# Antibody substitutions against a Burkholderiales HEAT-repeat lyase

The target is a lyase containing a HEAT-repeat domain, from Burkholderiales.

Target sequence: MQEADNSKIRDLLWLNLQESEDDVRGEALMGLAFRKDKRIIPVLLELLDDDCRIFELNAAESIASPLLLERLNTIEKSVAGDDSIDSYWYRCLVDAIAKCSHTHIQEQPSLLGT

Starting antibody Fv, numbered sequentially along each chain: VH: EVQLVESGGGLVQPGKSLKLSCEASGFPFSLYSMHWVRQAPGRGLESVAYIHPLPDRTKYADAVKGRFTVSRDNAKNLLFLQMNILKSEDTAMYYCARFDEDAAYWGQGTMVTVSS VL: DIQMTQSPSSLPASLGDRVTINCQASQDIGEFLNWYQQKPGKAPKLLIYYASQLADGVPSRFSGSGSGRDSSFTISSLESEDIGSYYCQQILGSFTTFGPGTKLEIK

Computed backbone of the complex, before any changes:
């Protein structure tokens, strides 16, 4: 499933994203993120918060869109220094920020060098 | 065929309440985020409220926060807008809407007039 | 909330004119922007989605472009049936917002 990419596979994954069961939705989200299907960006903005699952953070890392940066940075600020936050979850958050930031810098290099 | 039908509009006095309903059909309503959008006479479109398939997740325009409450009954395919402490500036046509990435579905609207 | 602006607010034009309407967002929205046409007494009709994609059944004289914060909508040759109001809409955030509208009139 994740090895192939075509419009039929992306459409099937998109339909599965509407499933109410968390595991099916999480796998569909990851499959679409892996295939760089930009349709998930508004979905991720809806799902990402300071209590979201690892699925959402990993999908954000994989789609790597600068459109997610403001939300991810807001989450990081809200949990920074909170010892109750799971360290693996926090690492996933930081990794997503790093990937989305890397894409942002590449898309707007004049902001860095000019 | 996706259909959205609003009801519950009418003439009300300032400070009173009104509850709008939207009956959805032709799609799996419980899986979709839904919106209320209003348009004052001769004015532009203004988003009023948003509700997620998980009904606890809602968002509102600043002008209606604390006064309006969006809710849904997923078993009955109904969307609601409870409007409290109505003001003259709330006078508008109220639309129920579903927004997809490549399509949009609107009801025909229900008119709310807030006047003394 | 993502604020949307539009220019011009009112646009008188002649049949056959090339018409352009501009839309700005308060933050980067990528290509998550739609354009609607609204006739008096009717619900809005989607014309353009994802900044540049033509909705089903919409004539090819309509087009859209843009990314980031700035987008535009063009009618290549105005026809009498194109009279109405035009709105941009951001659909990046779950709470969608609209531009204030542009009223297109035949002069």
């Amino acid at each position: 499933m994740q090895e192939a990419d075509n419009s039929k596979i992306r459409d099937l994954l998109w339909l599965n994203l509407q499933e109410s069961e968390d595991d099916v939705r999480g796998e569909a989200l990851m499959g679409l993120a892996f295939r760089k299907d930009k349709r998930i960006i508004p979905v991720l903005l809806e799902l990402l918060d300071d209590d979201c699952r690892i699925f959402e953070l990993n999908a954000a890392e994989s789609i790597a869109s600068p459109l997610l940066l403001e939300r991810l940075n807001t989450i990081e600020k809200s949990v920074a220094g909170d010892d109750s936050i799971d360290s693996y979850w926090y690492r996933c958050l930081v990794d997503a920020i790093a990937k989305c930031s890397h894409t942002h810098i590449q898309e707007q290099p004049s902001l860095l060098g000019t | 065929e996706v259909q959205l039908v609003e009801s519950g509009g009418g003439l009300v006095q300032p400070g009173k309440s009104l509850k709008l309903s939207c009956e959805a059909s032709g799609f799996p309503f419980s899986l979709y985020s839904m919106h209320w959008v209003r348009q004052a006479p001769g004015r532009g479109l203004e988003s009023v409220a948003y509700i997620h398939p998980l009904p606890d997740r809602t968002k509102y325009a600043d002008a209606v926060k604390g006064r309006f409450t969006v809710s849904r009954d997923n078993a009955k395919n109904l969307l609601f807008l409870q409007m409290n402490i109505l003001k003259s500036e709330d006078t508008a046509m109220y639309y129920c809407a579903r927004f997809d990435e490549d399509a949009a579905y609107w009801g025909q609207g229900t008119m709310v007039t807030v006047s003394s | 909330d993502i604020q949307m602006t539009q220019s011009p607010s009112s646009l008188p034009a002649s049949l056959g004119d090339r018409v352009t309407i501009n839309c700005q967002a308060s933050q980067d929205i990528g290509e998550f922007l739609n354009w609607y046409q609204q006739k008096p007494g009717k619900a809005p009709k989607l014309l353009i989605y994802y900044a540049s994609q033509l909705a089903d059944g919409v004539p090819s004289r309509f087009s859209g472009s843009g990314s980031g914060r700035d987008s535009s909508f063009t009618i290549s040759s105005l026809e009498s049936e194109d009279i109405g109001s035009y709105y941009c809409q951001q659909i990046l955030g779950s709470f969608t917002t609209f531009g204030p509208g542009t009223k297109l009139e035949i002069k």

All structures and binding effects here are computed predictions, not laboratory measurements.

## Heavy H52->V / light L92->S

Heavy H52 in CDR-H2 rests against target E46, and light L92 in CDR-L3 against target L45 and L67. What happens when both shrink?

The variant ranks far lower than the start and has no reliable pose. Polar serine probably suits the target's leucines poorly, though either substitution could be responsible.

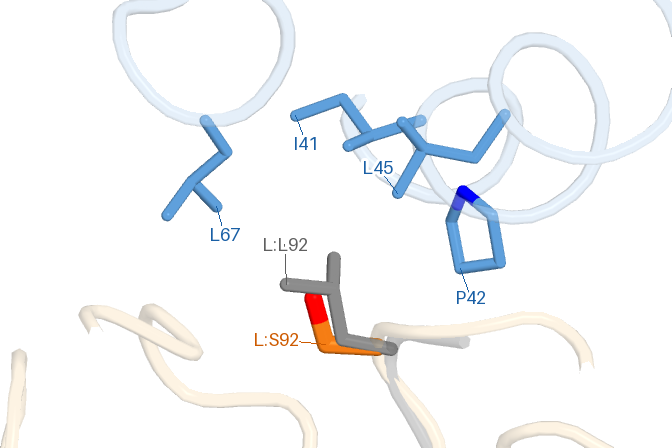
Light L92->S overlaid near target I41, P42, L45 and L67, with the old side chain gray, the new one orange and target residues blue. Only one of the repeated predictions is pictured each time, with dashes for its possible hydrogen bonds; only those that persist from model to model count as bonds in the text.

## Heavy L54->F

Heavy L54 in CDR-H2 has no consistent target contact. Does an aromatic ring make a difference?

Predicted affinity is essentially unchanged, so the start remains the working design. Phenylalanine finds no steady partner either, and heavy L31 loses contact with target Q18.

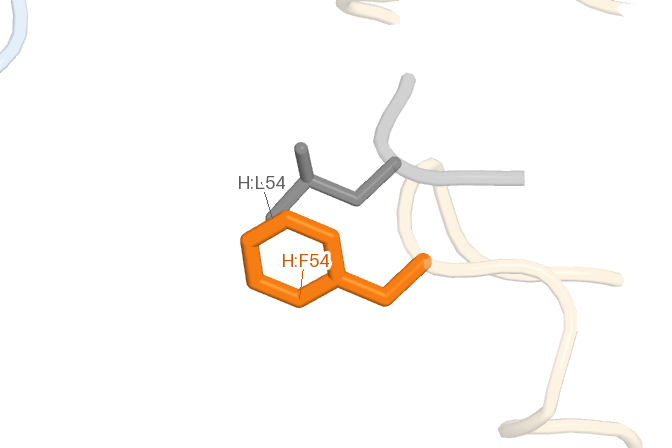
Heavy L54->F, with no target residue near enough to draw.

## Light F32->Y / light Y50->W

Light F32 in CDR-L1 lies against target K38, I41, P42 and L67, while light Y50 in CDR-L2 grazes K38. How do different aromatics fare?

The variant is inferior by the score, and its pose is uncertain. A hydroxyl in a largely nonpolar patch or tryptophan's bulk could be the cause.

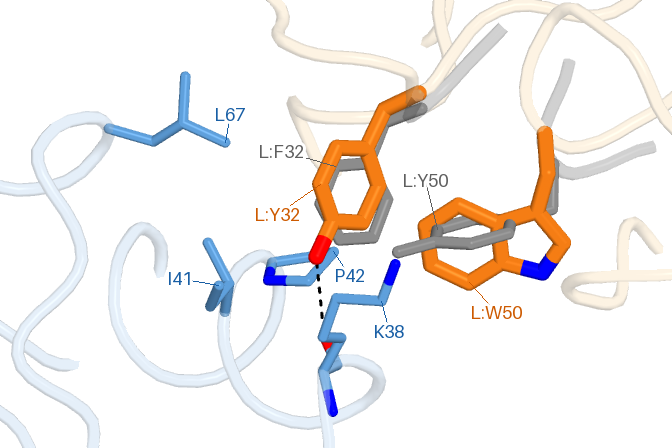
Light F32->Y / light Y50->W near target K38, I41, P42 and L67.

## Heavy P53->N / heavy P55->I

Neither CDR-H2 proline touches the target consistently. What does replacing both do?

Predicted affinity increases, and this becomes the working design. Heavy N53 makes no steady contact and heavy I55 only brushes target E46, which trades a hydrogen bond with heavy S33 for one with light S94. Removing two conformationally restricted residues may let the loop settle differently.

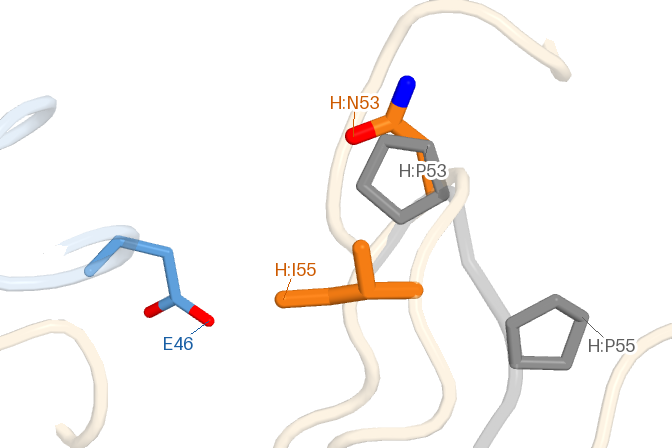
Heavy P53->N / heavy P55->I overlaid near target E46.

## Light F32->L

Light F32 covers target I41, P42 and L67. Can leucine, also hydrophobic, stand in for it?

Predicted affinity decreases sharply, and no dependable pose emerges. Hydrophobicity alone seems insufficient: the broad, flat ring probably spans these residues as leucine cannot.

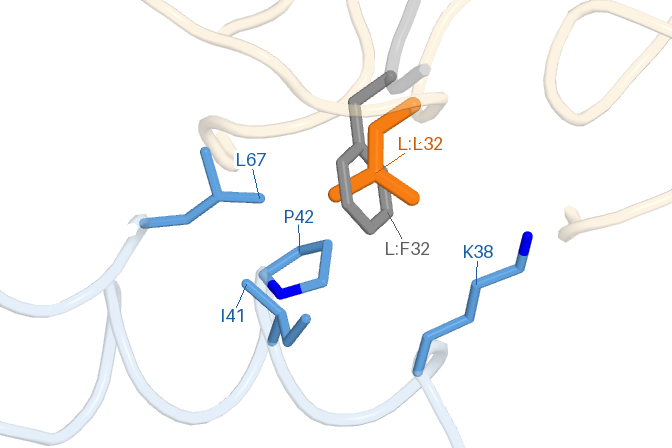
Light F32->L near target K38, I41, P42 and L67.

## Heavy I55->G / heavy A103->S

Heavy I55 brushes target E46, while heavy A103 in CDR-H3 has no steady partner. How do glycine and serine compare?

The variant ranks about level and is not kept. Neither new residue holds a contact. Target E46 loses heavy H52 and two hydrogen bonds, but heavy R57 now leans on it and heavy E101 forms a salt bridge with target R39. These shifts may cancel out.

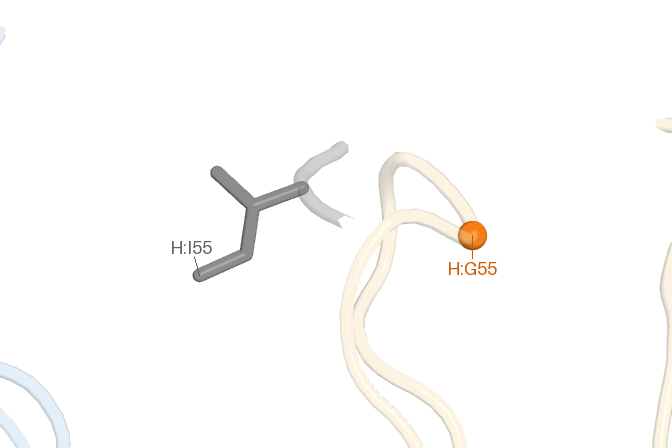
Heavy I55->G, with no target residue in drawing range.

## Light L92->A

Light L92 meets target L45 and L67. What follows from trimming it to a methyl group?

The variant ranks much worse and cannot be placed with confidence. Alanine is presumably too short to reach the two leucines, so size could also explain the earlier serine result.

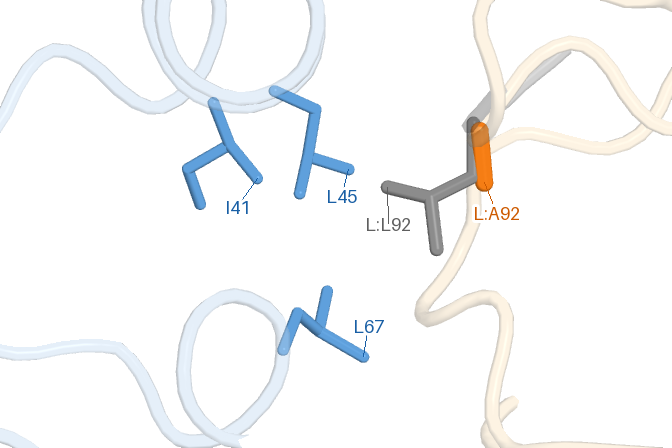
Light L92->A overlaid near target I41, L45 and L67.

## Heavy L54->F / light D28->Y

Heavy L54 now grazes target R25, and light D28 in CDR-L1 rests on target L67. What do two aromatics bring?

The variant is far superior by the score and becomes the working design. Heavy F54 lies against target L17, Q18 and R25, while light Y28 lightly touches target L67, Q108 and L111. Heavy N53 gains a hydrogen bond to target Q18, and heavy I55 settles on target E46 and L47 as heavy Y50 and H52 leave E46.

Phenylalanine made no difference here earlier, so it may need the proline-free loop or the accompanying tyrosine. This variant cannot divide the credit.

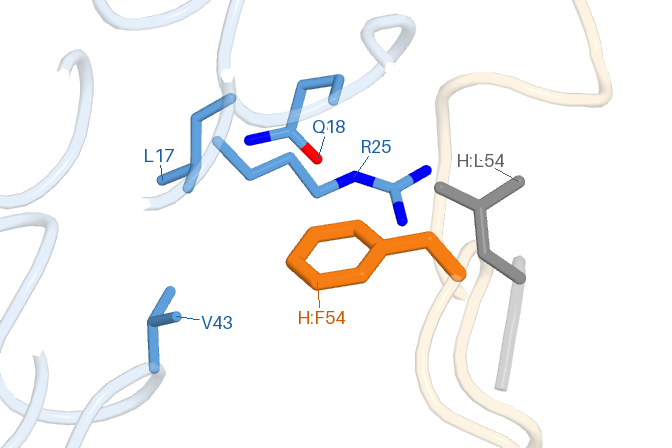
Heavy L54->F overlaid near target L17, Q18, R25 and V43.

## Heavy F54->L / light Y28->W

Heavy F54 contacts target L17, Q18 and R25, and light Y28 skims target L67, Q108 and L111. What if one shrinks while the other grows?

The variant ranks far lower. Light W28 lies against target P66, L67 and H104, but heavy L54 keeps only R25, and the heavy N53 and I55 contacts disappear. A weakened CDR-H2 grip is plausible, although tryptophan may also be at fault.

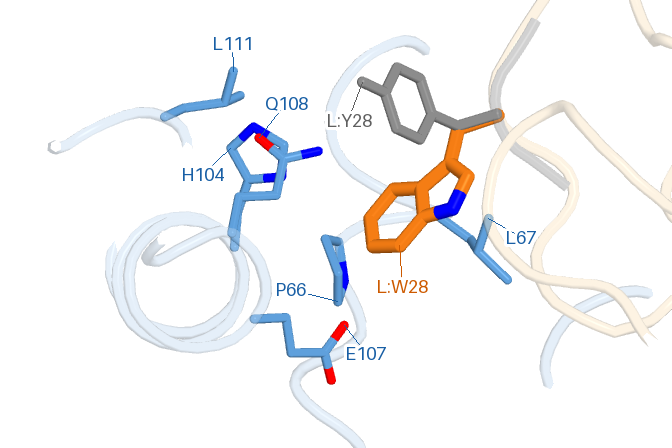
Light Y28->W near target P66, L67, H104, E107, Q108 and L111.

## Light Y28->S / light L92->F

Light Y28 and L92 both touch target L67, and L92 also meets target L45. What happens when bulk moves from position 28 to 92?

Predicted affinity decreases steeply. Light F92 still reaches both leucines and light S28 grazes L67, but heavy F54 loses target L17 and Q18, and heavy N53 its hydrogen bond. Either substitution may shift how the whole antibody sits.

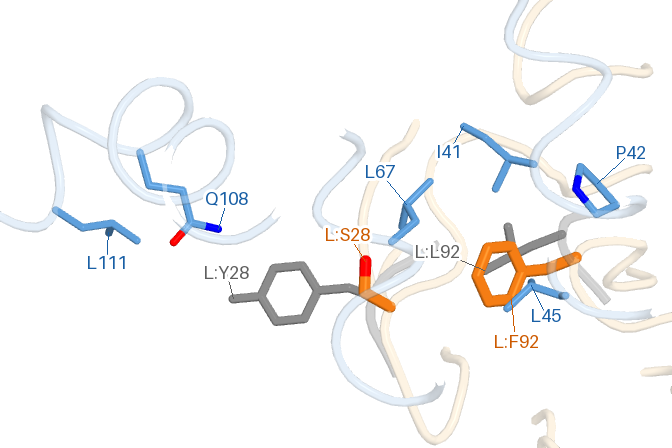
Light Y28->S / light L92->F near target I41, P42, L45, L67, Q108 and L111.

## Heavy E101->A

Heavy E101 in CDR-H3 lies along target R39 and forms a salt bridge with it. How does alanine perform?

It is markedly inferior by the score. Heavy A101 still touches R39 but cannot pair with its charge, and several CDR-H2 contacts vanish. An acid near this arginine probably helps position the antibody.

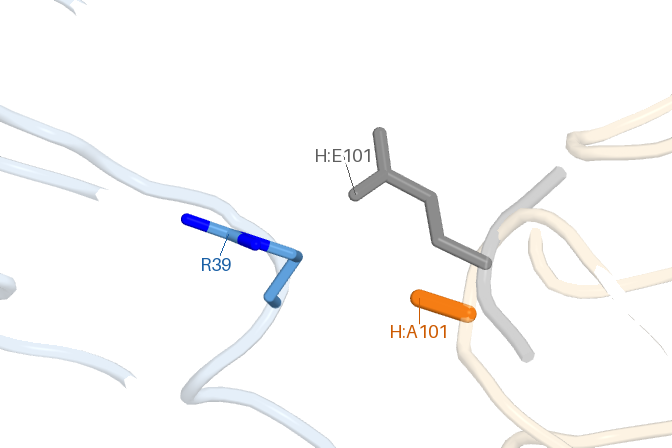
Heavy E101->A beside target R39.

## Light I91->T

Light I91 in CDR-L3 makes only glancing contact with target P42. Does a smaller, more polar side chain matter?

The ranking hardly moves, and isoleucine stays. Threonine brushes P42 too, suggesting that this position contributes little.

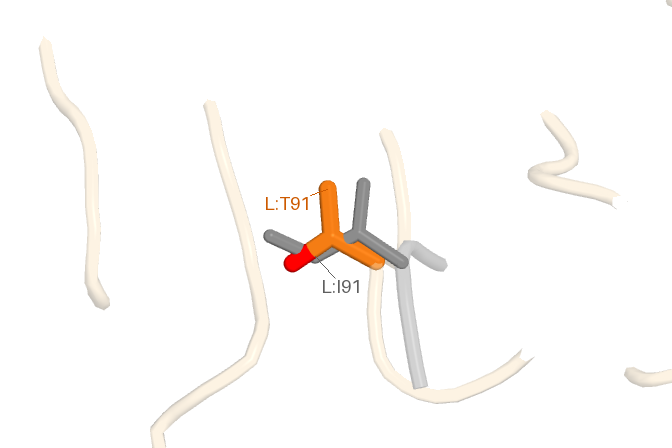
Light I91->T, with no target residue close enough to show.

## Light E31->D

Light E31 in CDR-L1 forms a salt bridge with target K38. What does a shorter acid do?

The variant ranks higher and is carried forward. Aspartate keeps the bridge, perhaps with less flexibility to give up on binding. Heavy E101, however, loses its bridge to target R39 and approaches the like-charged target D37, so the contacts do not readily explain the gain.

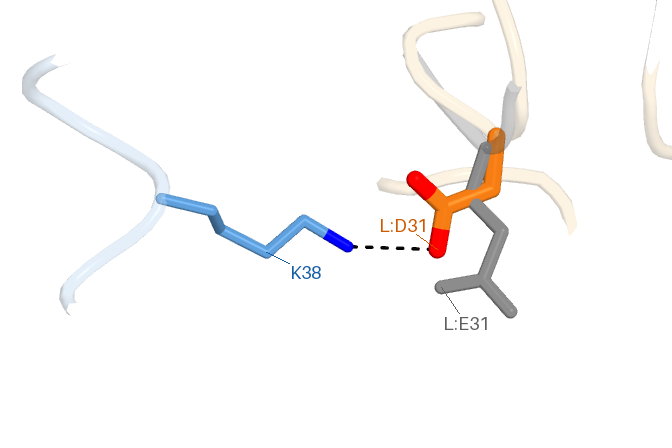
Light E31->D beside target K38.

## Heavy E101->D

Heavy E101 now rests on target R39, close to target D37. What does the same shortening do here?

Predicted affinity holds steady, and glutamate is retained. Aspartate still touches R39 and no longer crowds D37. Given the alanine result, negative charge seems to count more than length, even without a steady salt bridge.

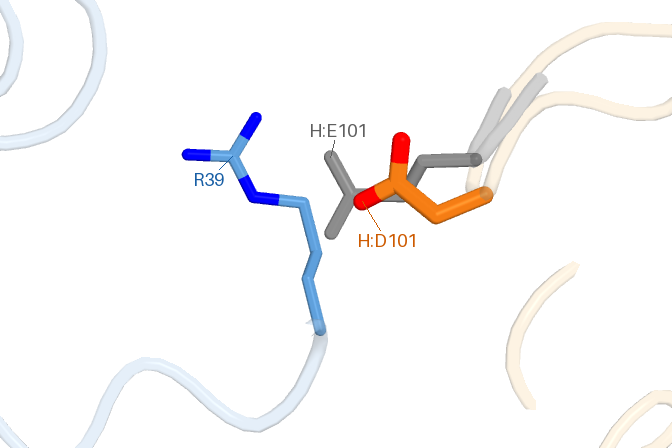
Heavy E101->D beside target R39.

## Heavy R57->L / heavy E101->A

Heavy R57 in CDR-H2 binds target E46 through a salt bridge and a hydrogen bond to its backbone. Heavy E101 lies on target R39, near D37. What if both become nonpolar?

The variant ranks worse. Heavy L57 and A101 still touch E46 and R39, respectively, but offer no polar pairing. Heavy F54 also loses target L17, and heavy I55 loses E46. Since the alanine was costly alone, arginine's contribution remains unclear.

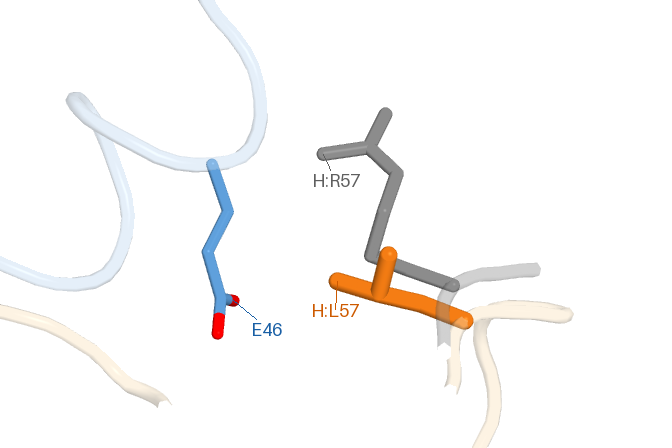
Heavy R57->L beside target E46.

## Heavy F54->L

Heavy F54 spans target L17, Q18 and R25. What does restoring leucine do on its own?

Predicted affinity decreases. Leucine merely skims target Q18, E19 and R25, and heavy I55 comes away from target E46 and L47. In this background the ring contributes in its own right, probably by seating the loop.

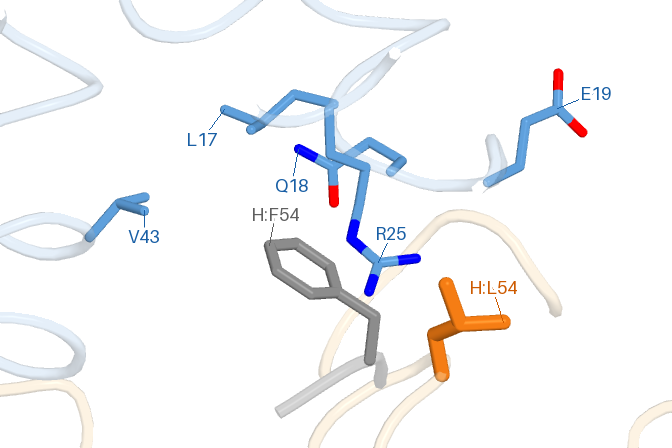
Heavy F54->L near target L17, Q18, E19, R25 and V43.

## Heavy K59->H

Heavy K59 in CDR-H2 forms a salt bridge with target E46. How does the shorter, mostly neutral histidine compare?

The two rank about equally, and lysine stays. Histidine only grazes E46, and light S94 loses its hydrogen bond there. Both interactions appear dispensable, perhaps because heavy R57 still pairs with that acid.

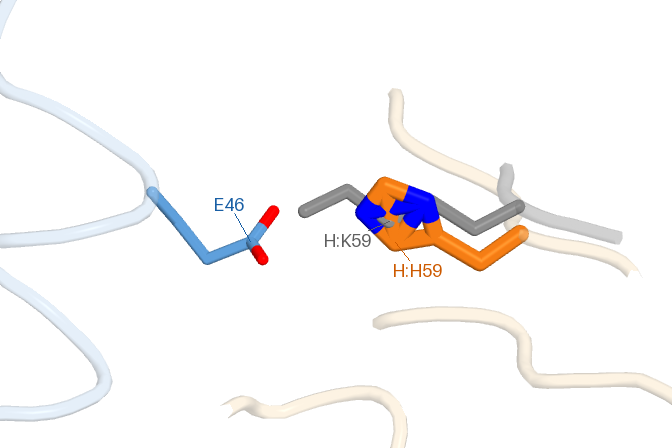
Heavy K59->H beside target E46.

## Heavy N53->Y / heavy K59->F

Heavy N53 hydrogen-bonds to target Q18, and heavy K59 pairs with target E46. How do aromatics fare at these polar contacts?

The variant ranks far worse and is set aside. Heavy Y53 rests on Q18, and heavy F59 has no steady partner. Despite new hydrogen bonds from heavy L31, Y50 and H52, heavy F54 loses target L17 and Q18, and heavy R57 loses its salt bridge. Tyrosine may displace the neighboring ring, but the substitutions are not separated.

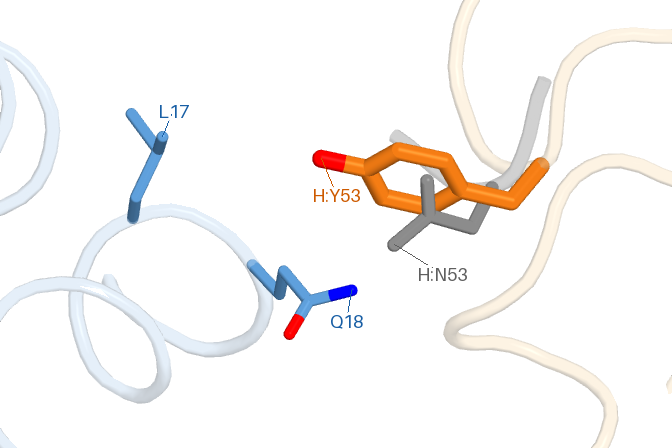
Heavy N53->Y near target L17 and Q18.

## What the target wants from a binder

The best design combines heavy P53->N / L54->F / P55->I with light D28->Y / E31->D. It ranks far higher than the start, with a confidently predicted interface.

Final sequences: VH: EVQLVESGGGLVQPGKSLKLSCEASGFPFSLYSMHWVRQAPGRGLESVAYIHNFIDRTKYADAVKGRFTVSRDNAKNLLFLQMNILKSEDTAMYYCARFDEDAAYWGQGTMVTVSS VL: DIQMTQSPSSLPASLGDRVTINCQASQYIGDFLNWYQQKPGKAPKLLIYYASQLADGVPSRFSGSGSGRDSSFTISSLESEDIGSYYCQQILGSFTTFGPGTKLEIK

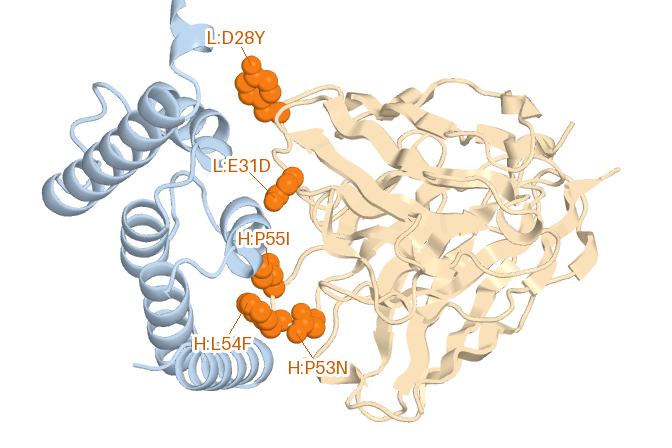
The final complex, with the target pale blue, the binder pale orange and side chains that differ from the start as orange spheres.

The predictions favor close nonpolar cover for target I41, P42, L45 and L67, supplied by phenylalanine at light 32 and leucine at light 92. Light Y28 borders this patch, though its own contribution is never isolated.

Against target L17, Q18 and R25, they favor phenylalanine at heavy 54 in a proline-free stretch of loop, flanked by heavy N53 bonding to Q18 and heavy I55 on target E46 and L47. Target E46 also pairs with heavy R57 and K59, although histidine can replace the lysine. Acids suit the target's basic residues: aspartate at light 31 for K38, and either acid at heavy 101 for R39.

The predictions argue against shrinking light 32, light 92 or heavy 54, and against alanine at heavy 101. Extra bulk is no general remedy, since variants that add it while loosening the hold of heavy F54 rank far lower.